The binder covers a largely hydrophobic patch of helices and adjoining loops on the target, a transposase IS66 C-terminal domain-containing protein from the Bacillus cereus group.

Target sequence: MFSNTPRGARGSAIMYSVVETAKENNLSPYHYLLYLFETLPNIDLNNKEEIDKVLPWSTELPPRCRLPKKVK

Starting nanobody sequence: QVQLVESGGALVQPGGSLRLSCAASGFTSSFTLDRWYRQAPGKEREWVATIGSLVGNIAYEDSVKGRFTISRDDARNTVYLQMNSLKPEDTAVYYCAKLEIDFSSGRVAASWGQGTQVTVSS

Predicted complex (target, then binder):
């Protein structure tokens, strides 16, 4: 069996990395991925500020991406 | 560093087909957003198509929708643009671009190719 694993494994590894990073930043992986799907196709590749705003630790992410914080 | 090389541009008759390739040097494990752009003489560069690393992350400019298909071969680090039903207004230099994002570190890089000429003329 000659493996096609690198192709499929790359796609799965990329999704896993995005999901885990979203969780680490207290984001809903579902809403964050939807936001990326909506935003990335039209993003200006030469505008680093616009690109930085979509990163998981950005303070400018839509509120729906964020999980509730623990109550003191 | 990623370098991009486009190929496949040619002179074709209206109604013809071409397949463009955008080969990237090196491996990438990062999320990528790959696009084709085109620039006709005397006009601004315009977006044509986008494909992202995640499934369903594909979009086309309205005038090429249904005629052009973007695809990717991750094993060969190559992105393709299949162009069918070509029209004279598709005449342009076609450029590929790649945005790399490492979501774990925040590293971002954008790369552009040098272009390949597509001419549609009877």
């Amino acid at each position: 069996m000659f493996s096609n694993t690198p192709r499929g494994a790359r796609g799965s590894a990329i999704m896993y990395s995005v999901v885990e990073t979203a969780k680490e930043n207290n984001l809903s992986p579902y809403h964050y991925l939807l936001y990326l799907f909506e935003t990335l196709p039209n993003i200006d590749l030469n505008n680093k500020e616009e690109i930085d705003k979509v990163l998981p630790w950005s303070t400018e992410l839509p509120p729906r991406c964020r999980l509730p914080k623990k109550v003191k | 560093q990623v370098q991009l090389v486009e190929s496949g541009g040619a002179l074709v008759q209206p109604g013809g087909s071409l397949r463009l390739s955008c080969a990237a040097s090196g491996f990438t494990s990062s999320f990528t957003l790959d696009r084709w752009y085109r620039q006709a003489p005397g006009k601004e560069r315009e977006w044509v198509a986008t494909i992202g690393s995640l499934v369903g992350n594909i979009a086309y400019e309205d005038s090429v929708k249904g005629r052009f298909t973007i695809s990717r071969d991750d094993a060969r680090n190559t992105v393709y643009l299949q162009m069918n039903s070509l029209k004279p207004e598709d005449t342009a230099v076609y450029y590929c671009a790649k945005l790399e994002i490492d979501f774990s570190s925040g590293r971002v890089a954008a790369s552009w190719g040098q272009g390949t000429q597509v001419t549609v003329s009877s």

All structures here are predictions, and every change in binding is computed from them rather than measured. Numbering runs sequentially along each chain, not by an antibody scheme. Each mutant is built on the current lead, initially the starting nanobody, whose binding loops are CDR1, CDR2 and CDR3.

## Positions 29 and 106

What happens when S29Y in CDR1 and G106V in CDR3 enlarge two small residues? The mutant comes out behind in the prediction. Ser29 only grazes target Ile14, and Gly106 lightly touches target Leu55 and Trp57. The mutant cannot be placed reliably on the target, and neither substitution can be blamed alone.

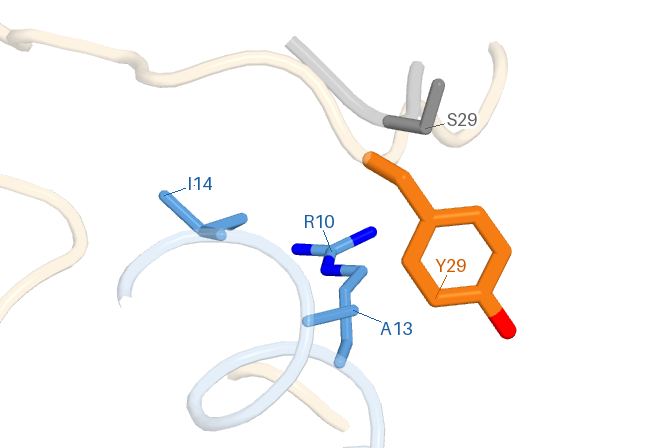
S29Y near target Arg10 and Ile14, with the old side chain gray, the new one orange and target residues blue. Dashes in these pictures mark polar contacts in a single prediction; the text goes by what most predictions agree on, which may be fewer bonds.

## Positions 50 and 103

How does T50I in CDR2 fare together with F103V in CDR3? The pair underperforms in silico, with no dependable binding geometry. Thr50 hardly touches target Pro41, whereas Phe103 rests against target Val18, Tyr32, Leu36 and Pro56. Losing that ring is the likelier cause, although the two effects are not separated.

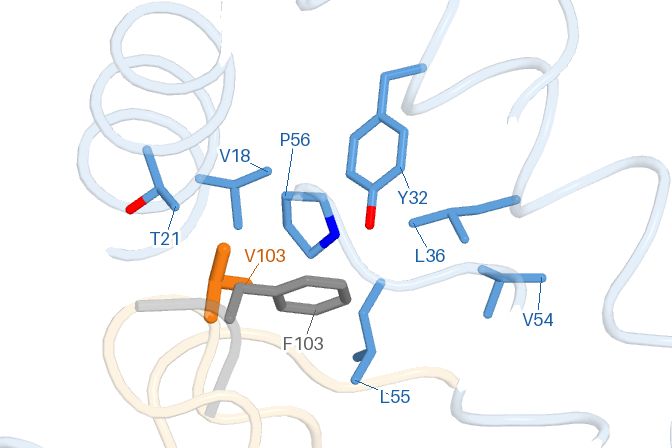
F103V among target Val18, Tyr32, Leu36 and Pro56.

## Position 35

Can a shorter, neutral side chain serve in CDR1, as in R35N? This substitution is predicted to destabilize the complex. Arg35 hydrogen-bonds to the backbone of target Leu40, Pro41 and Ile43 and lies against Ile43 and Leu45. The mutant's placement is uncertain, but asparagine probably cannot span those backbone carbonyls.

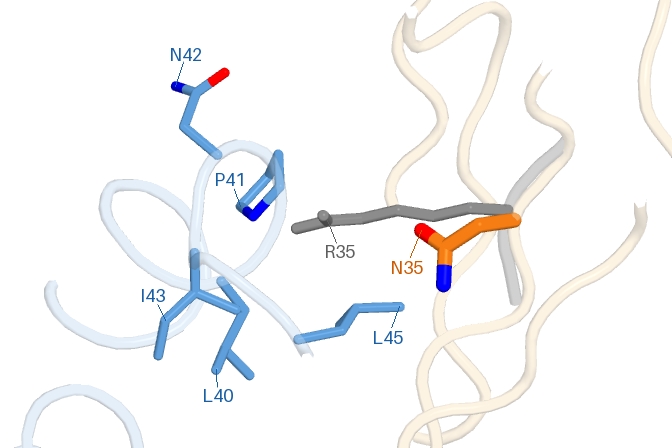
R35N laid onto the current lead's pose, beside target Leu40, Pro41 and Ile43.

## Positions 35 and 53

Does the answer change when R35N comes with S53T in CDR2? This mutant also comes out behind in the prediction, again without a trustworthy pose. Ser53 only brushes target Ile14, and threonine's extra methyl group apparently cannot make up for the arginine's hydrogen bonds.

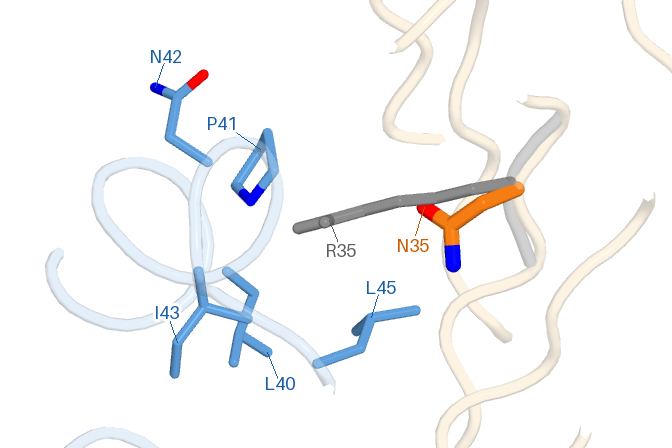
R35N from the double mutant, overlaid on the current lead's pose near target Pro41, Ile43 and Leu45.

## Positions 30 and 35

What if CDR1 gains a ring through S30Y and loses a side chain through R35G? In silico, the combination underperforms. Ser30 has little contact with target Ile14, and where the tyrosine would sit is unclear. Glycine removes the arginine's bonds to the target backbone, a plausible cause given R35N.

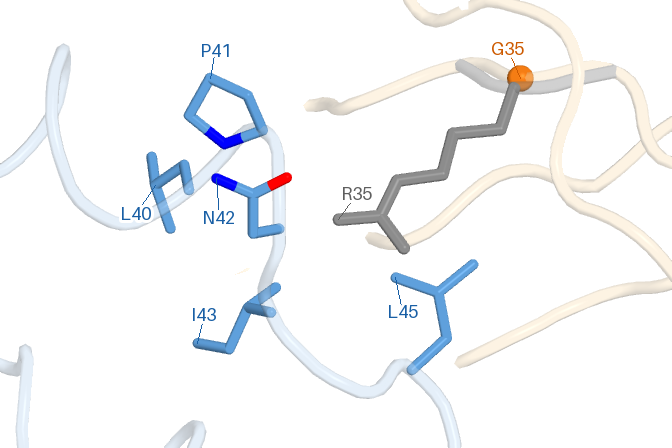
R35G superimposed on the current lead's pose, with target Leu40, Pro41 and Ile43.

## Position 27

Does it matter if F27M replaces a CDR1 ring with a flexible chain? The prediction is about level, so Phe27 stays. It only skims target Arg10, and methionine makes no lasting contact, suggesting that this position contributes little.

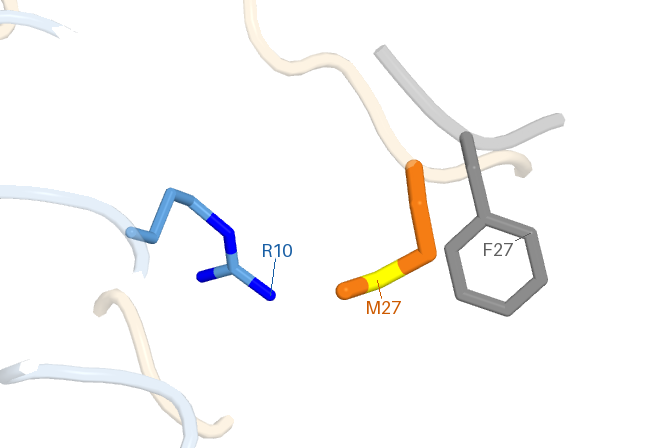
F27M beside target Arg10.

## Position 99

What does a larger hydrophobic residue, L99F, do in CDR3? It roughly ties in silico and is not kept. Leucine meets target Leu45 and Ile51, while phenylalanine retains only Leu45. Other shifts may cancel out: binder Leu33 and Asn57 gain contacts with target Leu45 and Pro41, for example, while binder Asp74 loses its backbone hydrogen bond to target Arg10.

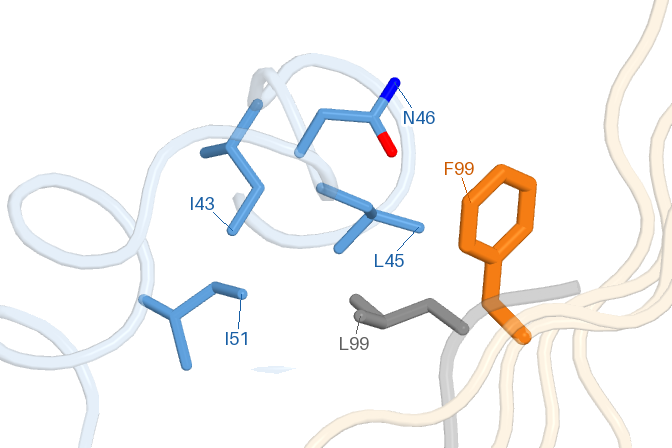
L99F near target Leu45 and Ile51.

## Position 101

How does CDR3 respond to I101W? The mutant comes out far behind in the prediction. Ile101 lightly touches target Leu40, Ile51 and Leu55, but light contact need not mean spare room. Tryptophan may be too bulky, though no reliable pose is available to confirm a clash.

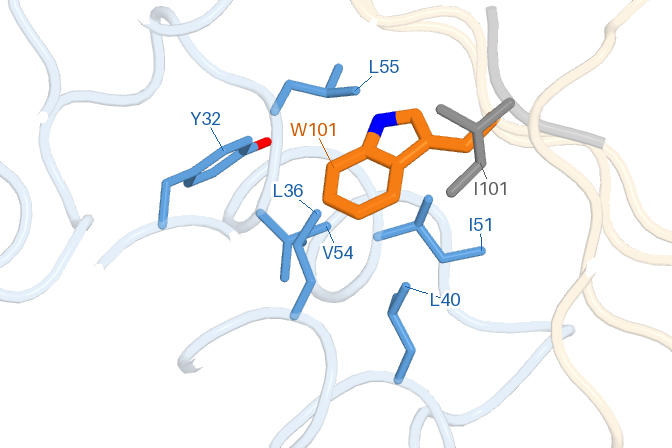
I101W laid onto the current lead's pose, among target Leu40, Ile51 and Leu55.

## Position 54

Does moving a side-chain branch with L54I matter in CDR2? Predicted binding is about the same, and leucine remains. Isoleucine keeps the contact with target Met15 and adds target Phe37, so an extra contact alone does not guarantee a gain.

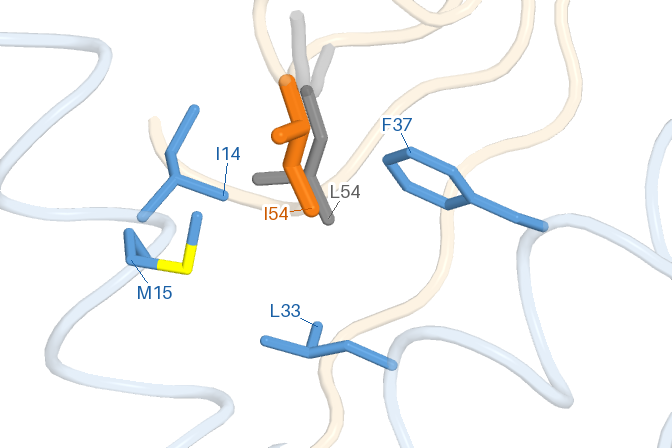
L54I beside target Met15 and Phe37.

## Positions 33 and 103

What follows when L33K adds a charge to CDR1 and F103Y a hydroxyl to CDR3? Together they are predicted to destabilize the complex severely, leaving its geometry uncertain. Binder Leu33 originally leans on target Leu40, and Phe103 fills the target patch around Val18 and Leu36. Burying polar groups at either site could be costly, but their shares are unknown.

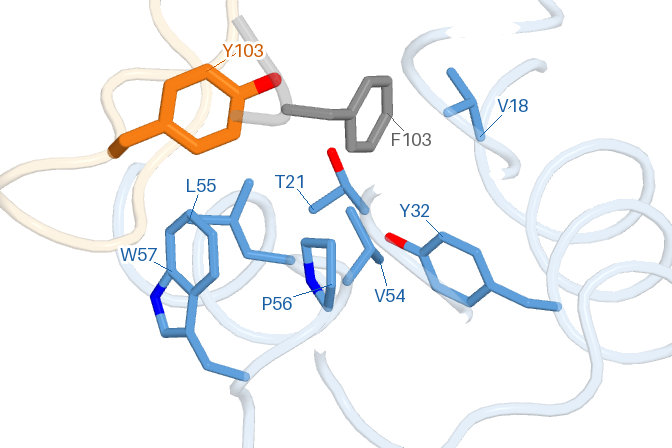
F103Y overlaid on the current lead's pose, near target Val18, Tyr32 and Pro56.

## Position 104

How does a negative charge fare in CDR3, with S104D? The mutant draws level in the prediction and is set aside. Serine grazes target Thr21 and Trp57, whereas aspartate hydrogen-bonds to Thr21. That bond may merely repay the cost of stripping water from the charge.

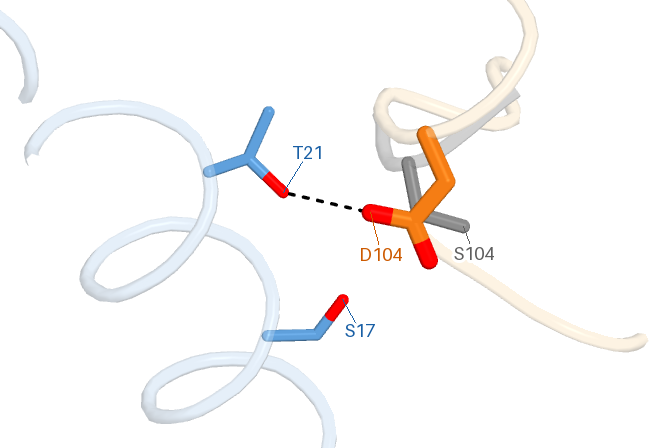
S104D near target Ser17 and Thr21.

## Position 106

What comes of giving CDR3 a long, charged side chain through G106R? This mutant outperforms in silico and becomes the current lead. Where glycine scarcely reaches the target, arginine lies against target Trp57, and aromatic rings generally suit its flat, positive end. Binder Ile101 and Val108 also gain contact with target Leu55, and binder Trp112 with target Asn46. These gains seem to outweigh losses that include binder Phe103's contact with target Leu36.

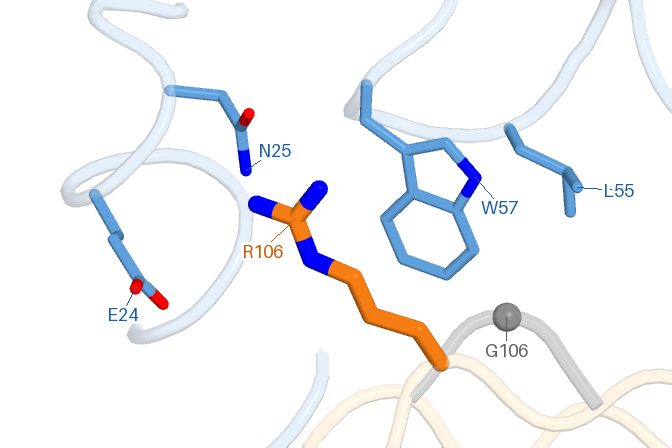
G106R near target Asn25, Leu55 and Trp57.

## Methionine at position 35

Can a long, uncharged residue stand in for arginine in CDR1, as in R35M? It underperforms by a wide margin in silico. Methionine still touches target Leu45, but the backbone hydrogen bonds vanish and neighbouring contacts shift. Taken with asparagine and glycine, this suggests that the site needs both reach and hydrogen-bond donors.

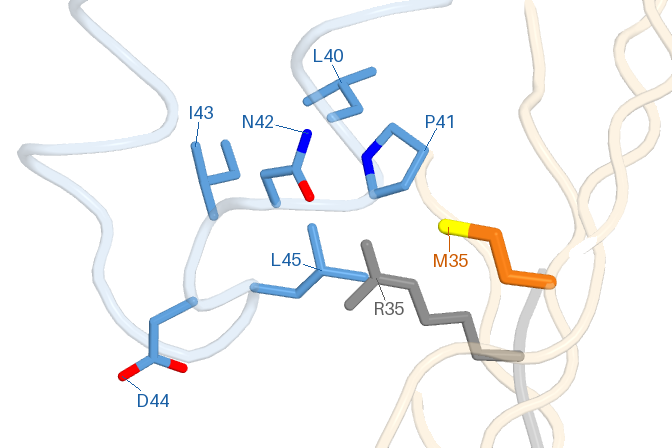
R35M beside target Leu40, Pro41, Ile43 and Leu45.

## Position 52

What is the effect of a branched side chain in CDR2, through G52I? The substitution is predicted to stabilize the complex and joins G106R in the current lead. Glycine has no persistent contact, while isoleucine nestles against target Phe37 and Pro41, probably covering unused hydrophobic surface. Binder Phe31 also gains target Phe37, and binder Leu33 gains target Leu45.

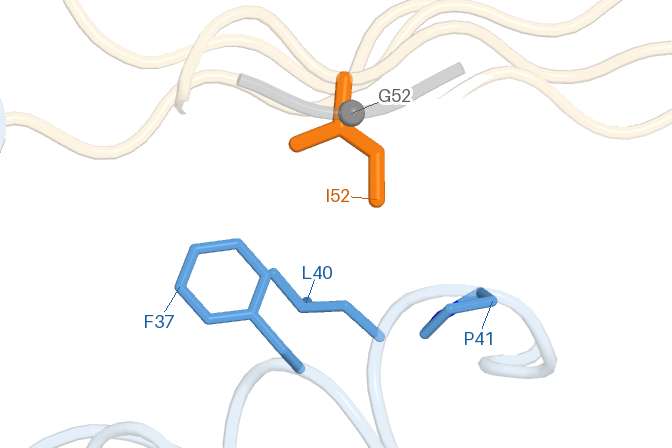
G52I with target Phe37, Leu40 and Pro41.

## Proline at position 54

How does CDR2 take the backbone constraint of L54P? Little changes in the prediction, so the current lead stands. Leucine now contacts target Ile14, Met15 and Phe37. Proline trades Phe37 for Gly11 while binder Val55 picks up target Met15, apparently an even exchange.

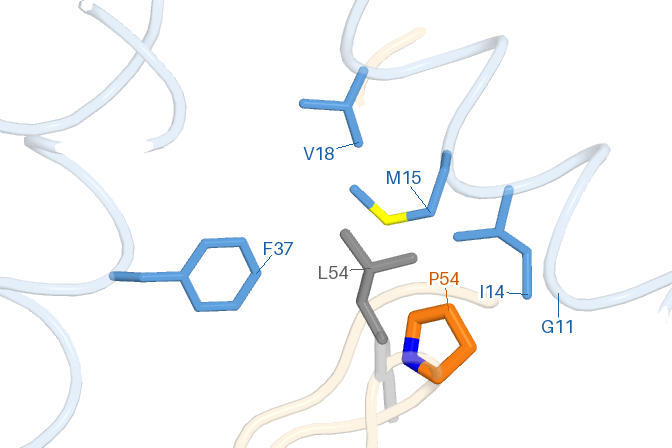
L54P near target Gly11, Ile14, Met15 and Phe37.

## Positions 54 and 110

And if L54P is paired with A110V in CDR3? The pair comes out ahead in the prediction, and both are kept. Proline makes the same contacts as before, and position 110 only brushes target Leu45 and Ile51 with either side chain. Since L54P alone is neutral, the gain points to A110V, at least alongside proline, but the contacts do not explain it.

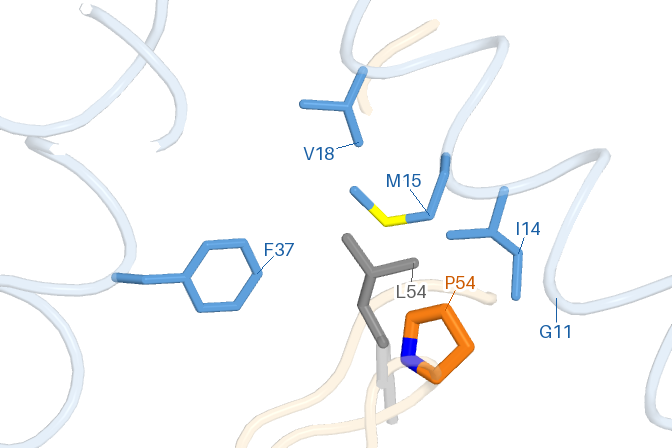
L54P in the double mutant, near target Gly11, Ile14 and Met15.

## What the target favors

The best design carries G52I, L54P, G106R and A110V. It far outperforms the starting nanobody in silico, and its interface is predicted with confidence.

Final sequence: QVQLVESGGALVQPGGSLRLSCAASGFTSSFTLDRWYRQAPGKEREWVATIISPVGNIAYEDSVKGRFTISRDDARNTVYLQMNSLKPEDTAVYYCAKLEIDFSSRRVAVSWGQGTQVTVSS

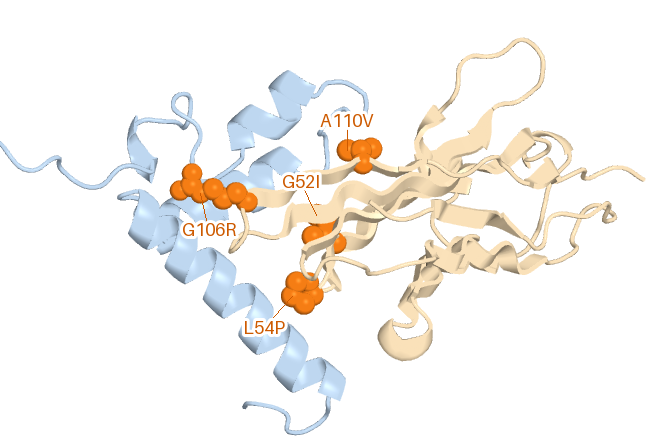
The final complex, with the target pale blue, the binder pale orange and the substituted side chains as orange spheres.

The predictions favor a polar anchor surrounded by hydrophobic packing. The anchor is binder Arg35, which bonds to the backbone of target Pro41 and Ile43. Binder Phe31, Leu33 and Ile52 cover the surface around target Phe37 and Leu40, while Pro54 and Val55 meet target Met15. Position 54 tolerates several nonpolar shapes.

In CDR3, they favor a hydrophobic residue at 99 against target Leu45, isoleucine at 101 against target Leu55, phenylalanine at 103 by target Val18 and Pro56, arginine at 106 against target Trp57, and probably valine at 110. They disfavor replacing Arg35 or putting tryptophan at 101. Less certainly, because the evidence comes from paired substitutions, they also disfavor a charge at binder position 33 and a smaller or more polar residue at 103.